AbiQ from Selenomonadaceae is the target, and the sequence shown may be one domain of it. AbiQ proteins are best known as the toxin half of bacterial toxin–antitoxin systems that defend against phage.

Target sequence: MSLKFYTVDREYTDFLRKFDDRVPMEHPESYRRPYIGIILEVNDCKYFAPMSSPKAKHKNLHGKDLYKIGGGEYGIINFNNMIPVVEGCYHLLNISLEDDSYKELLYNQYRDIRRNADKIKKIATRLRGMYIHGHISPGLKGRCCNFRLLEEKCKYYEAH

The site is strongly basic. Lysines and arginines from helices, strands and loops surround a smaller patch of greasy and aromatic side chains, so a binder has both charge to answer and a surface to fill. The binder is a 64-residue minibinder.

Starting binder sequence: MYFDDDYYYTTPAQAYRELTPEERARVRRARANGNKTPAEWADMIRDLFGEQADVPKFYRFLQR

Folding the sequences together gives this model.
């Protein structure tokens, strides 16, 4: 299925953050962090990965846990911080409703992402696989959310 | 916080340090063997350093 942009409820990310501080924090006075999903589905868990707004340095970054959108011109996808989500905690981000400058960024990101969806999903699948099976360096593992723990804990979340 | 982009690496040397011992051994064997085609080197570089690795840059680094 095609990838889409989402936002994730702050109450849900705060819940997950009780177990793992690598889960993205949502700040009430900022743009809601966009996520790309569904990048991976395993053990009945759907995964979303957060995106970062573009910075000049993005073009020169390396890693098995990132995807440079438009070669880094339009930011990155941070797979190390990808999280499992549950029904009721996430919402489709409607690009057309955003202000003009942000809308333009999101459209450029979306064009690149839809052309590279298979590569993006491959990164997510490989990263989780390396983590779960222990074929991962300590440095990379230390950057990742605890995928196994979060998959267990997300099942106890009750949307209010 | 691990959302800080400064945590990611900007040089092949930094990325190489993140390889597991098994992955480093894979590089050593490939160099010693000398039988990989350019396409096979590119595939290995993407496996080791990411789907979007700058293949020419990493190749030059690994030939040292």
């Amino acid at each position: 299925m095609s990838l889409k942009f989402y936002t994730v409820d702050r109450e849900y990310t705060d819940f997950l953050r009780k177990f793992d501080d690598r889960v993205p924090m949502e700040h009430p006075e900022s743009y809601r962090r966009p996520y790309i999903g569904i990048i991976l589905e395993v053990n009945d868990c759907k995964y979303f990965a957060p995106m970062s707004s573009p910075k000049a340095k993005h073009k020169n970054l390396h890693g098995k846990d990132l995807y440079k959108i438009g070669g880094g011109e339009y930011g990155i996808i941070n797979f190390n911080n990808m999280i499992p989500v549950v029904e009721g905690c996430y919402h489709l981000l409607n690009i057309s409703l955003e202000d003009d400058s942000y809308k333009e960024l999101l459209y450029n990101q979306y064009r690149d992402i839809r052309r590279n969806a298979d590569k993006i999903k491959k990164i997510a699948t490989r990263l989780r696989g390396m983590y779960i099976h222990g074929h991962i360096s300590p440095g990379l593992k230390g950057r990742c959310c605890n995928f196994r723990l979060l998959e267990e804990k997300c099942k106890y979340y009750e949307a209010h | 916080m691990y959302f800080d982009d400064d945590y990611y690496y900007t040089t092949p040397a930094q990325a190489y340090r993140e390889l597991t011992p098994e992955e480093r051994a894979r590089v050593r064997r490939a160099r010693a063997n000398g039988n990989k085609t350019p396409a096979e080197w590119a595939d290995m570089i993407r496996d080791l350093f990411g789907e979007q690795a700058d293949v020419p840059k990493f190749y030059r680094f690994l030939q040292r």

At the outset, the binder's D5, D6, E18, E23, D47 and E51 all pair with basic target residues, while its Y8 sits among target L61, L66 and I76. Each design below changes the baseline, meaning the best binder so far. Every structure and every verdict here is computed from a modelled interface; nothing has been measured.

## Design 1: Y9->K

The substitution is Y9->K, in the binder's N-terminal loop. It is predicted to be beneficial, and K9 joins the baseline. Y9 pairs backbone to backbone with target H62, and K9 keeps that pairing. The new side chain lies near target R143, a like charge that should not help, so the contacts don't explain the gain.

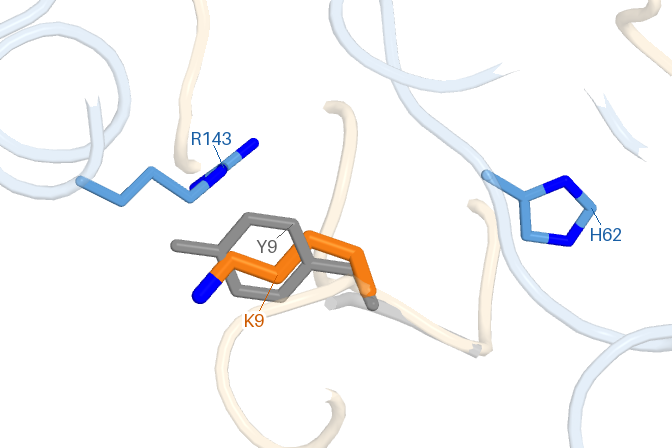
Y9->K on the binder, with the old side chain in gray, the new one in orange and target H62 and R143 in blue. In every panel, a dashed line is a polar contact in that particular model; a bond that most other predictions lack is treated as absent in the text.

## Design 2: D47->E and K57->T

Two helix positions change together, D47->E and K57->T. The pair comes out behind in the prediction, and the baseline stays. D47 makes a backbone H-bond to target R126; E47 has only marginal contact with target K64 and R126. Binder E51 picks up a salt bridge with R126, which evidently does not compensate. K57 has little contact with target H62, and T57 has none that lasts. The longer acid may fit less well beside R126, but the two substitutions are not separated.

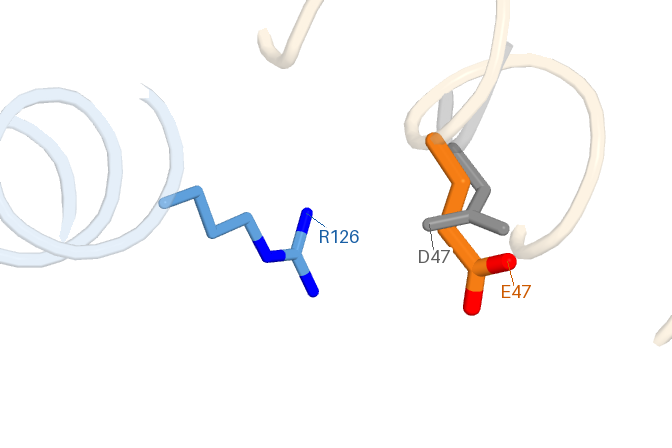
D47->E on the binder, with target R126.

## Design 3: M1->S and Y2->E

Here the binder's first two residues become polar: M1->S and Y2->E. Predicted binding is improved, and both substitutions are carried forward. Neither M1 nor Y2 holds a steady target contact. S1 makes an H-bond to target K55, and E2 packs against target R33 and forms a salt bridge with it. Nearby, D5 gains a salt bridge with target K57, and F3 gains packing on target N78. A likely reason is that an acid suits this basic stretch better than a neutral side chain, though the shares of S1 and E2 are unknown.

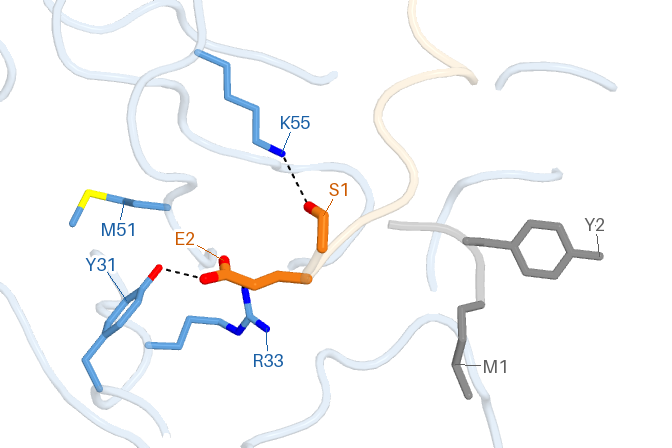
M1->S and Y2->E, with the old binder laid onto the new pose and target Y31, R33, M51 and K55 drawn.

## Design 4: E51->L

This design makes one substitution, E51->L, in a binder loop. The predicted effect is strongly negative, and the baseline keeps E51. That glutamate packs on target K119, K122 and I123 and forms a salt bridge with K122. With L51 the model does not settle on a reliable pose, so there are no new contacts to compare. Losing a negative charge between two lysines is a plausible cause.

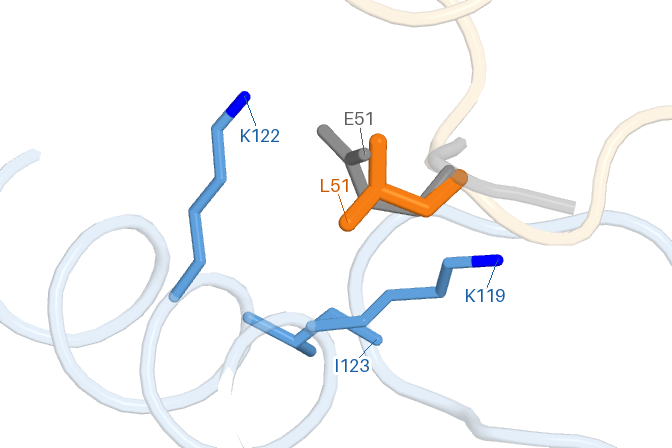
E51->L laid onto the earlier pose, with target K119, K122 and I123.

## Design 5: E2->Y, Y7->E and T10->S

Three substitutions in the N-terminal loop arrive together: E2->Y, Y7->E and T10->S. They are predicted to be highly damaging as a set, and none is kept. In the baseline, E2 pairs with target R33, Y7 packs on target R143 and makes a backbone H-bond to it, and T10 lies lightly against target N60, L61 and H62. The variant gives no dependable pose. Removing the charge opposite R33 may contribute, but the set cannot be untangled.

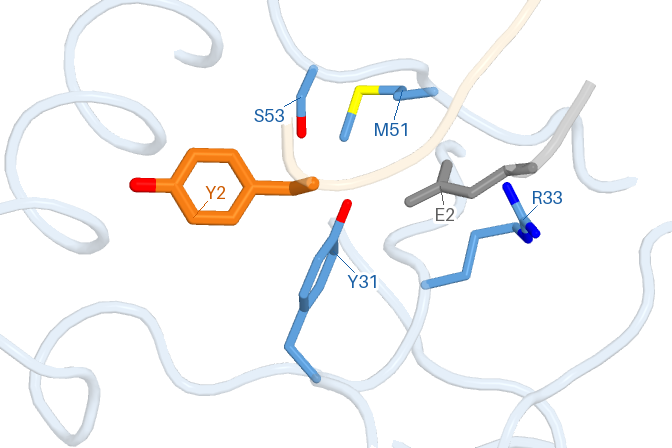
E2->Y laid onto the earlier pose, with target Y31, R33, M51 and S53.

## Design 6: T10->A

The loop substitution T10->A is tested alone. It is predicted to be deleterious, so T10 stays. A10 keeps slight contact with target N60 and H62 but loses L61. Elsewhere, F49 gains a backbone-to-backbone H-bond with target G63, while D5 loses its salt bridge with target K57. Alanine is smaller and has no hydroxyl, which may leave this spot less well filled.

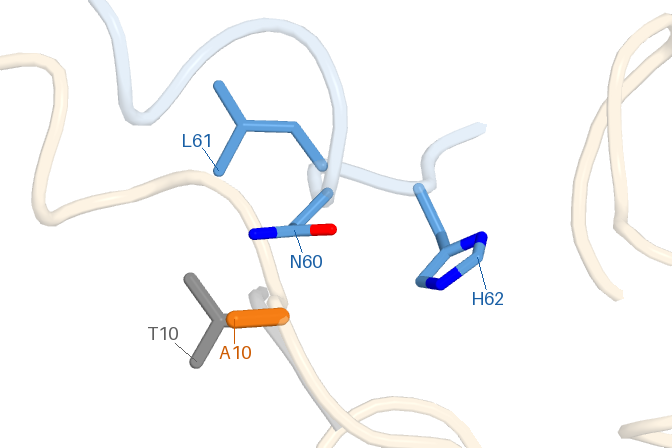
T10->A on the binder, with target N60, L61 and H62.

## Design 7: K9->S and G50->W

One small and one very large side chain go in: K9->S and G50->W. Predicted binding is greatly reduced, and the baseline is unchanged. K9 holds its backbone pairing with target H62, and G50 has slight contact with target G63 and K64. No trustworthy pose emerges for the variant. Tryptophan's bulk where glycine sits close to the target is one possible cause, but K9->S changes at the same time.

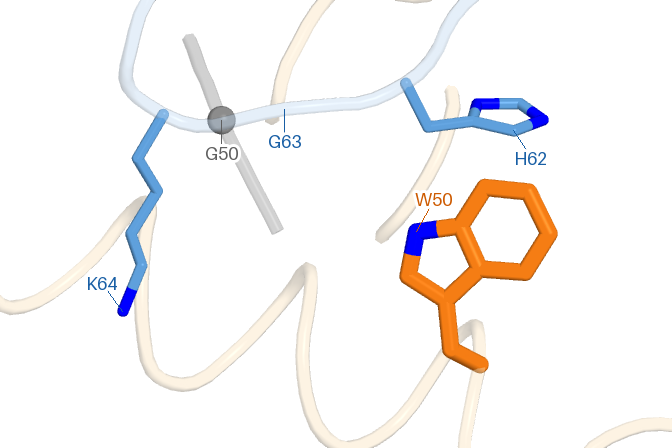
G50->W laid onto the earlier pose, with target H62, G63 and K64.

## Design 8: T20->V

T20->V swaps two side chains of similar size in a binder loop. It comes out behind in the prediction, and T20 remains. Both residues pack on target I136 and S137, so the listed contacts don't explain the drop. The loss of threonine's hydroxyl in a partly polar spot is a tentative reason.

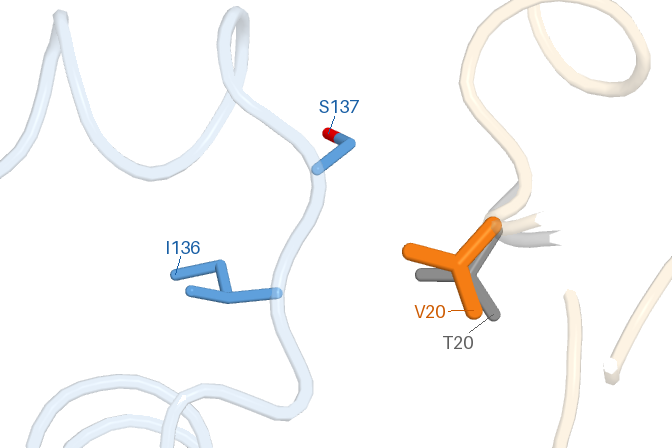
T20->V on the binder, with target I136 and S137.

## Design 9: E2->Y, K9->Y and Q63->M

This design combines E2->Y and K9->Y in the loop with Q63->M in the last helix. The predicted effect is strongly negative, and nothing is carried forward. Y2 loses the salt bridge with target R33 and keeps only faint contact. Y9 retains the backbone pairing with target H62, position 63 has no steady contact either way, and L48 gains a backbone H-bond to target K64. The lost charge pair at R33 is the clearest change, though not a proven cause.

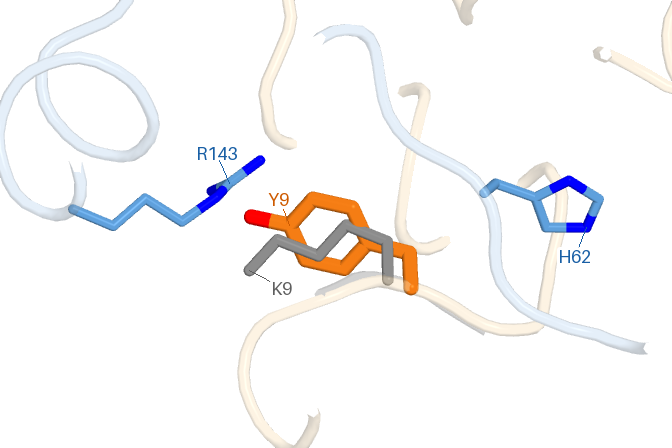
K9->Y on the binder, with target H62 and R143.

## Design 10: E2->W and G50->D

E2->W and G50->D are made together. They are predicted to be severely damaging, and the baseline keeps E2 and G50. Before the change, E2 pairs with target R33 and G50 has light contact with target G63 and K64. Afterwards the pose is too uncertain to read. Tryptophan cannot replace E2's charge, which may matter here, but D50 could equally be involved.

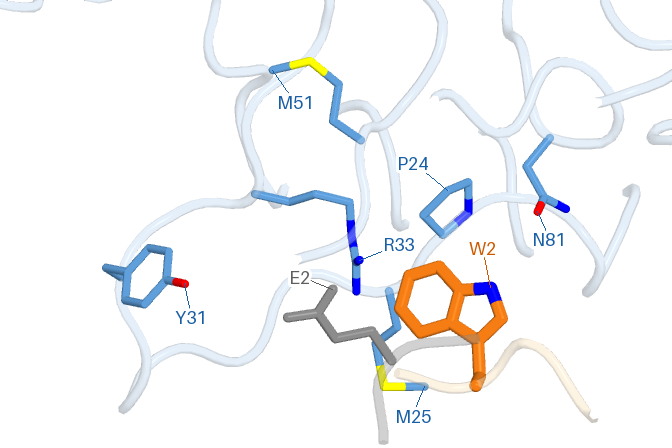
E2->W on the binder, with target P24, M25, Y31, R33, M51 and N81.

## Design 11: Q52->D

The single substitution Q52->D shortens a loop side chain and gives it a negative charge. Predicted binding is much reduced, and Q52 stays. Q52 packs on target Y67 and K68, and its side chain makes an H-bond to the backbone of K68. D52 keeps the H-bond but loses the packing. Aspartate is probably too short to do both jobs.

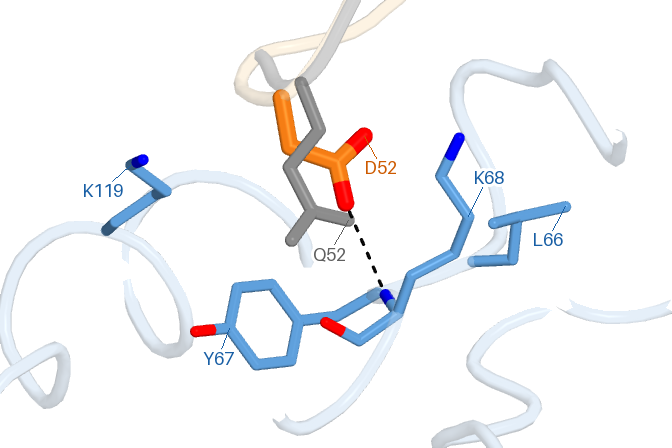
Q52->D on the binder, with target L66, Y67, K68 and K119.

## Design 12: E2->Q, Y7->W and L48->I

The substitutions are E2->Q, Y7->W and L48->I. The set falls far behind in the prediction and is dropped. Q2 leaves target R33 and packs on target M25 instead. W7 still packs on target R143 but loses the backbone H-bond to it. I48 gains a backbone H-bond to target K64, and F3 no longer packs on target N78. Glutamine is close to glutamate in size but uncharged, so the missing charge may count; the other two changes prevent a firm conclusion.

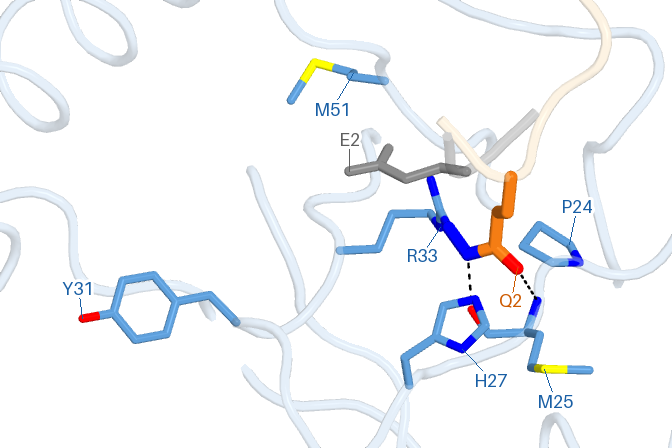
E2->Q on the binder, with target P24, M25, H27, Y31, R33 and M51.

## Design 13: F3->L and E51->L

F3->L is paired with E51->L, the substitution already seen alone in design 4. Together they are predicted to be advantageous, and both enter the baseline. L3 packs on the same target residues as F3: P24, R33, P50, N78 and N81. L51 still packs on target K119, K122 and I123, without the salt bridge to K122. The contacts do not show why the pair gains when E51->L alone loses, and F3->L has no test of its own.

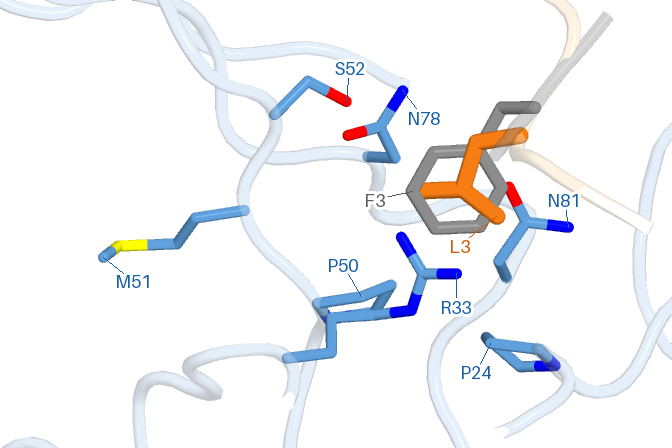
F3->L on the binder, with target P24, R33, P50, M51, S52, N78 and N81.

## Design 14: S1->M, K9->Y and T10->G

S1->M, K9->Y and T10->G all fall in the N-terminal loop. They are predicted to be strongly deleterious together, and the baseline holds. Some contacts grow: M1 packs on target H27 and makes a backbone H-bond to target R33, Y9 adds packing on target H62, and E2 gains a salt bridge with target K55. Against that, G10 loses the backbone H-bond to H62, and Y8 loses its packing on target N80. Glycine's flexibility may loosen the loop, but no one substitution can be blamed.

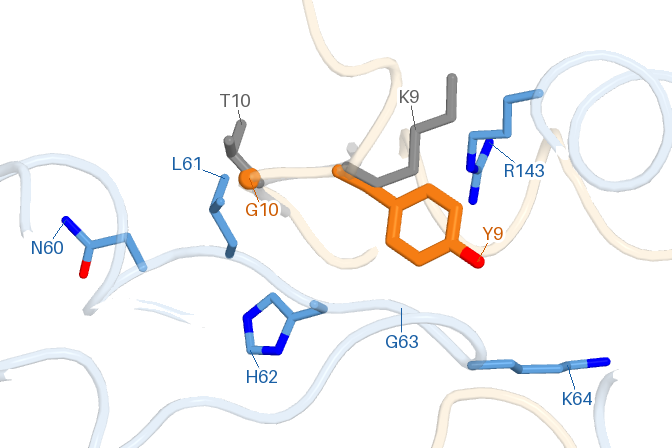
K9->Y and T10->G on the binder, with target N60, L61, H62, G63, K64 and R143.

## Design 15: D5->E, K57->I and Q63->M

D5->E lengthens a loop acid, while K57->I and Q63->M alter the last helix. The set comes out ahead in the prediction, and all three are carried forward. D5 forms salt bridges with target K55 and K57 and an H-bond to target H58. E5 keeps the K55 and H58 contacts, adds H-bonds to target S52 and N78, and gives up K57. I57 and M63 have no steady target contact. The longer side chain's extra reach may help, but the helix changes cannot be ruled out as contributors.

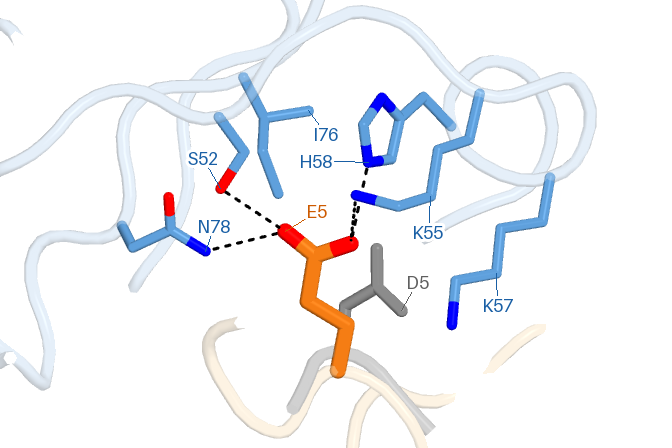
D5->E on the binder, with target S52, K55, K57, H58, I76 and N78.

## Design 16: F49->Y and Q52->T

The two substitutions are F49->Y and Q52->T. The predicted effect is strongly negative, and neither is kept. F49 has only slight contact with target G63 and K64, whereas Q52 packs on target Y67 and K68 and bonds to the K68 backbone. The variant's pose is not reliable enough to compare. Threonine is shorter than glutamine and may not reach as well, though F49->Y is not tested separately.

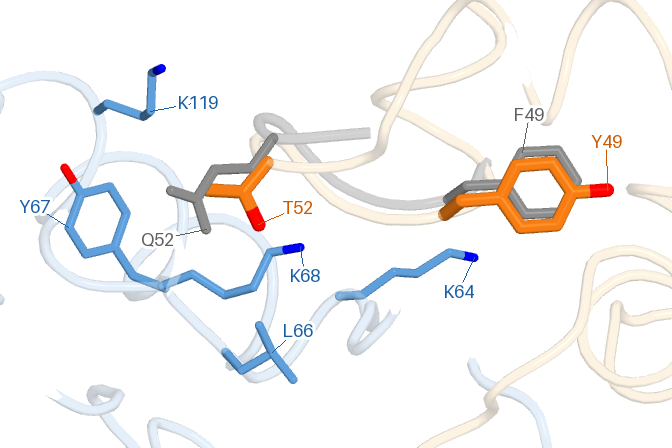
Q52->T and F49->Y on the binder, with target K64, L66, Y67, K68 and K119.

## Design 17: Y7->E and D47->Q

Y7->E adds an acid while D47->Q removes one. Predicted binding is essentially unchanged, so the baseline stands without them. E7 gains a salt bridge with target R22 and a backbone H-bond to target R143, keeps packing on R143, and loses Y7's H-bond to target N80. Q47 gives up the salt bridge with target R126 for marginal contact with target K64. One charge pair gained and one lost may roughly cancel.

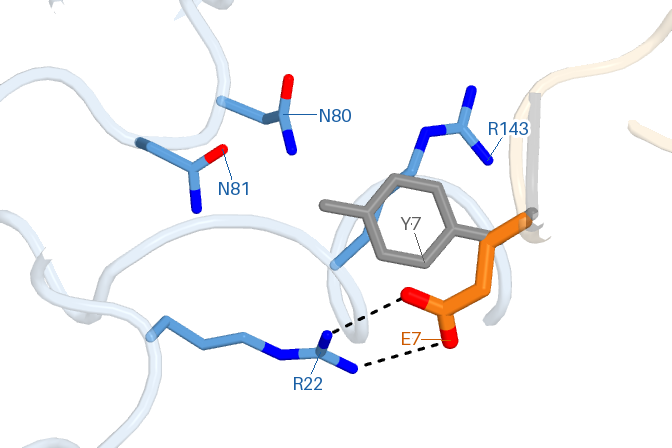
Y7->E on the binder, with target R22, N80, N81 and R143.

## The final binder

The best binder overall is the baseline set by design 15, predicted to be far ahead of the start.

Final binder sequence: SELDEDYYKTTPAQAYRELTPEERARVRRARANGNKTPAEWADMIRDLFGLQADVPIFYRFLMR

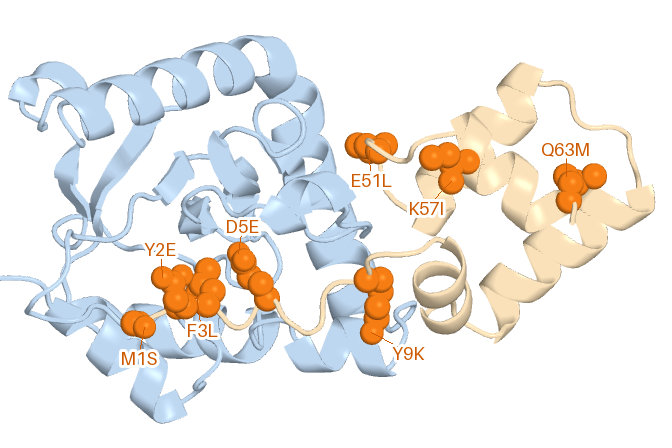
The whole final complex, with the target in pale blue, the binder in pale orange and the side chains that differ from the start as orange spheres.

## What this target wants from a binder

The predictions favor acids in the N-terminal loop, facing the target's lysines and arginines. Position 2 looks best as glutamate: tyrosine, tryptophan and glutamine all do much worse there, though always alongside other substitutions. Position 5 suits an acid long enough to reach target K55, S52, H58 and N78, with glutamate doing well as part of a set. D6, E18 and E23 also pair with basic residues, but are never varied.

More charge is not always better. Position 51 accepts leucine against K119, K122 and I123 when L3 is present, yet leucine there fails badly with F3. Position 47 can apparently lose its acid when position 7 gains one.

Fit matters as well. Position 52 needs a polar side chain with glutamine's reach, since aspartate alone is much worse. Threonine is favored at 10 and 20 over the single swaps tried, alanine and valine. Y8 fills the pocket around L61, L66 and I76 and is untested. Lysine at 9 is favored over tyrosine, for reasons the contacts don't show.

The changes to avoid are losing the charge at 2, shortening 52, and, more tentatively, replacing G50, where both attempts come with other substitutions.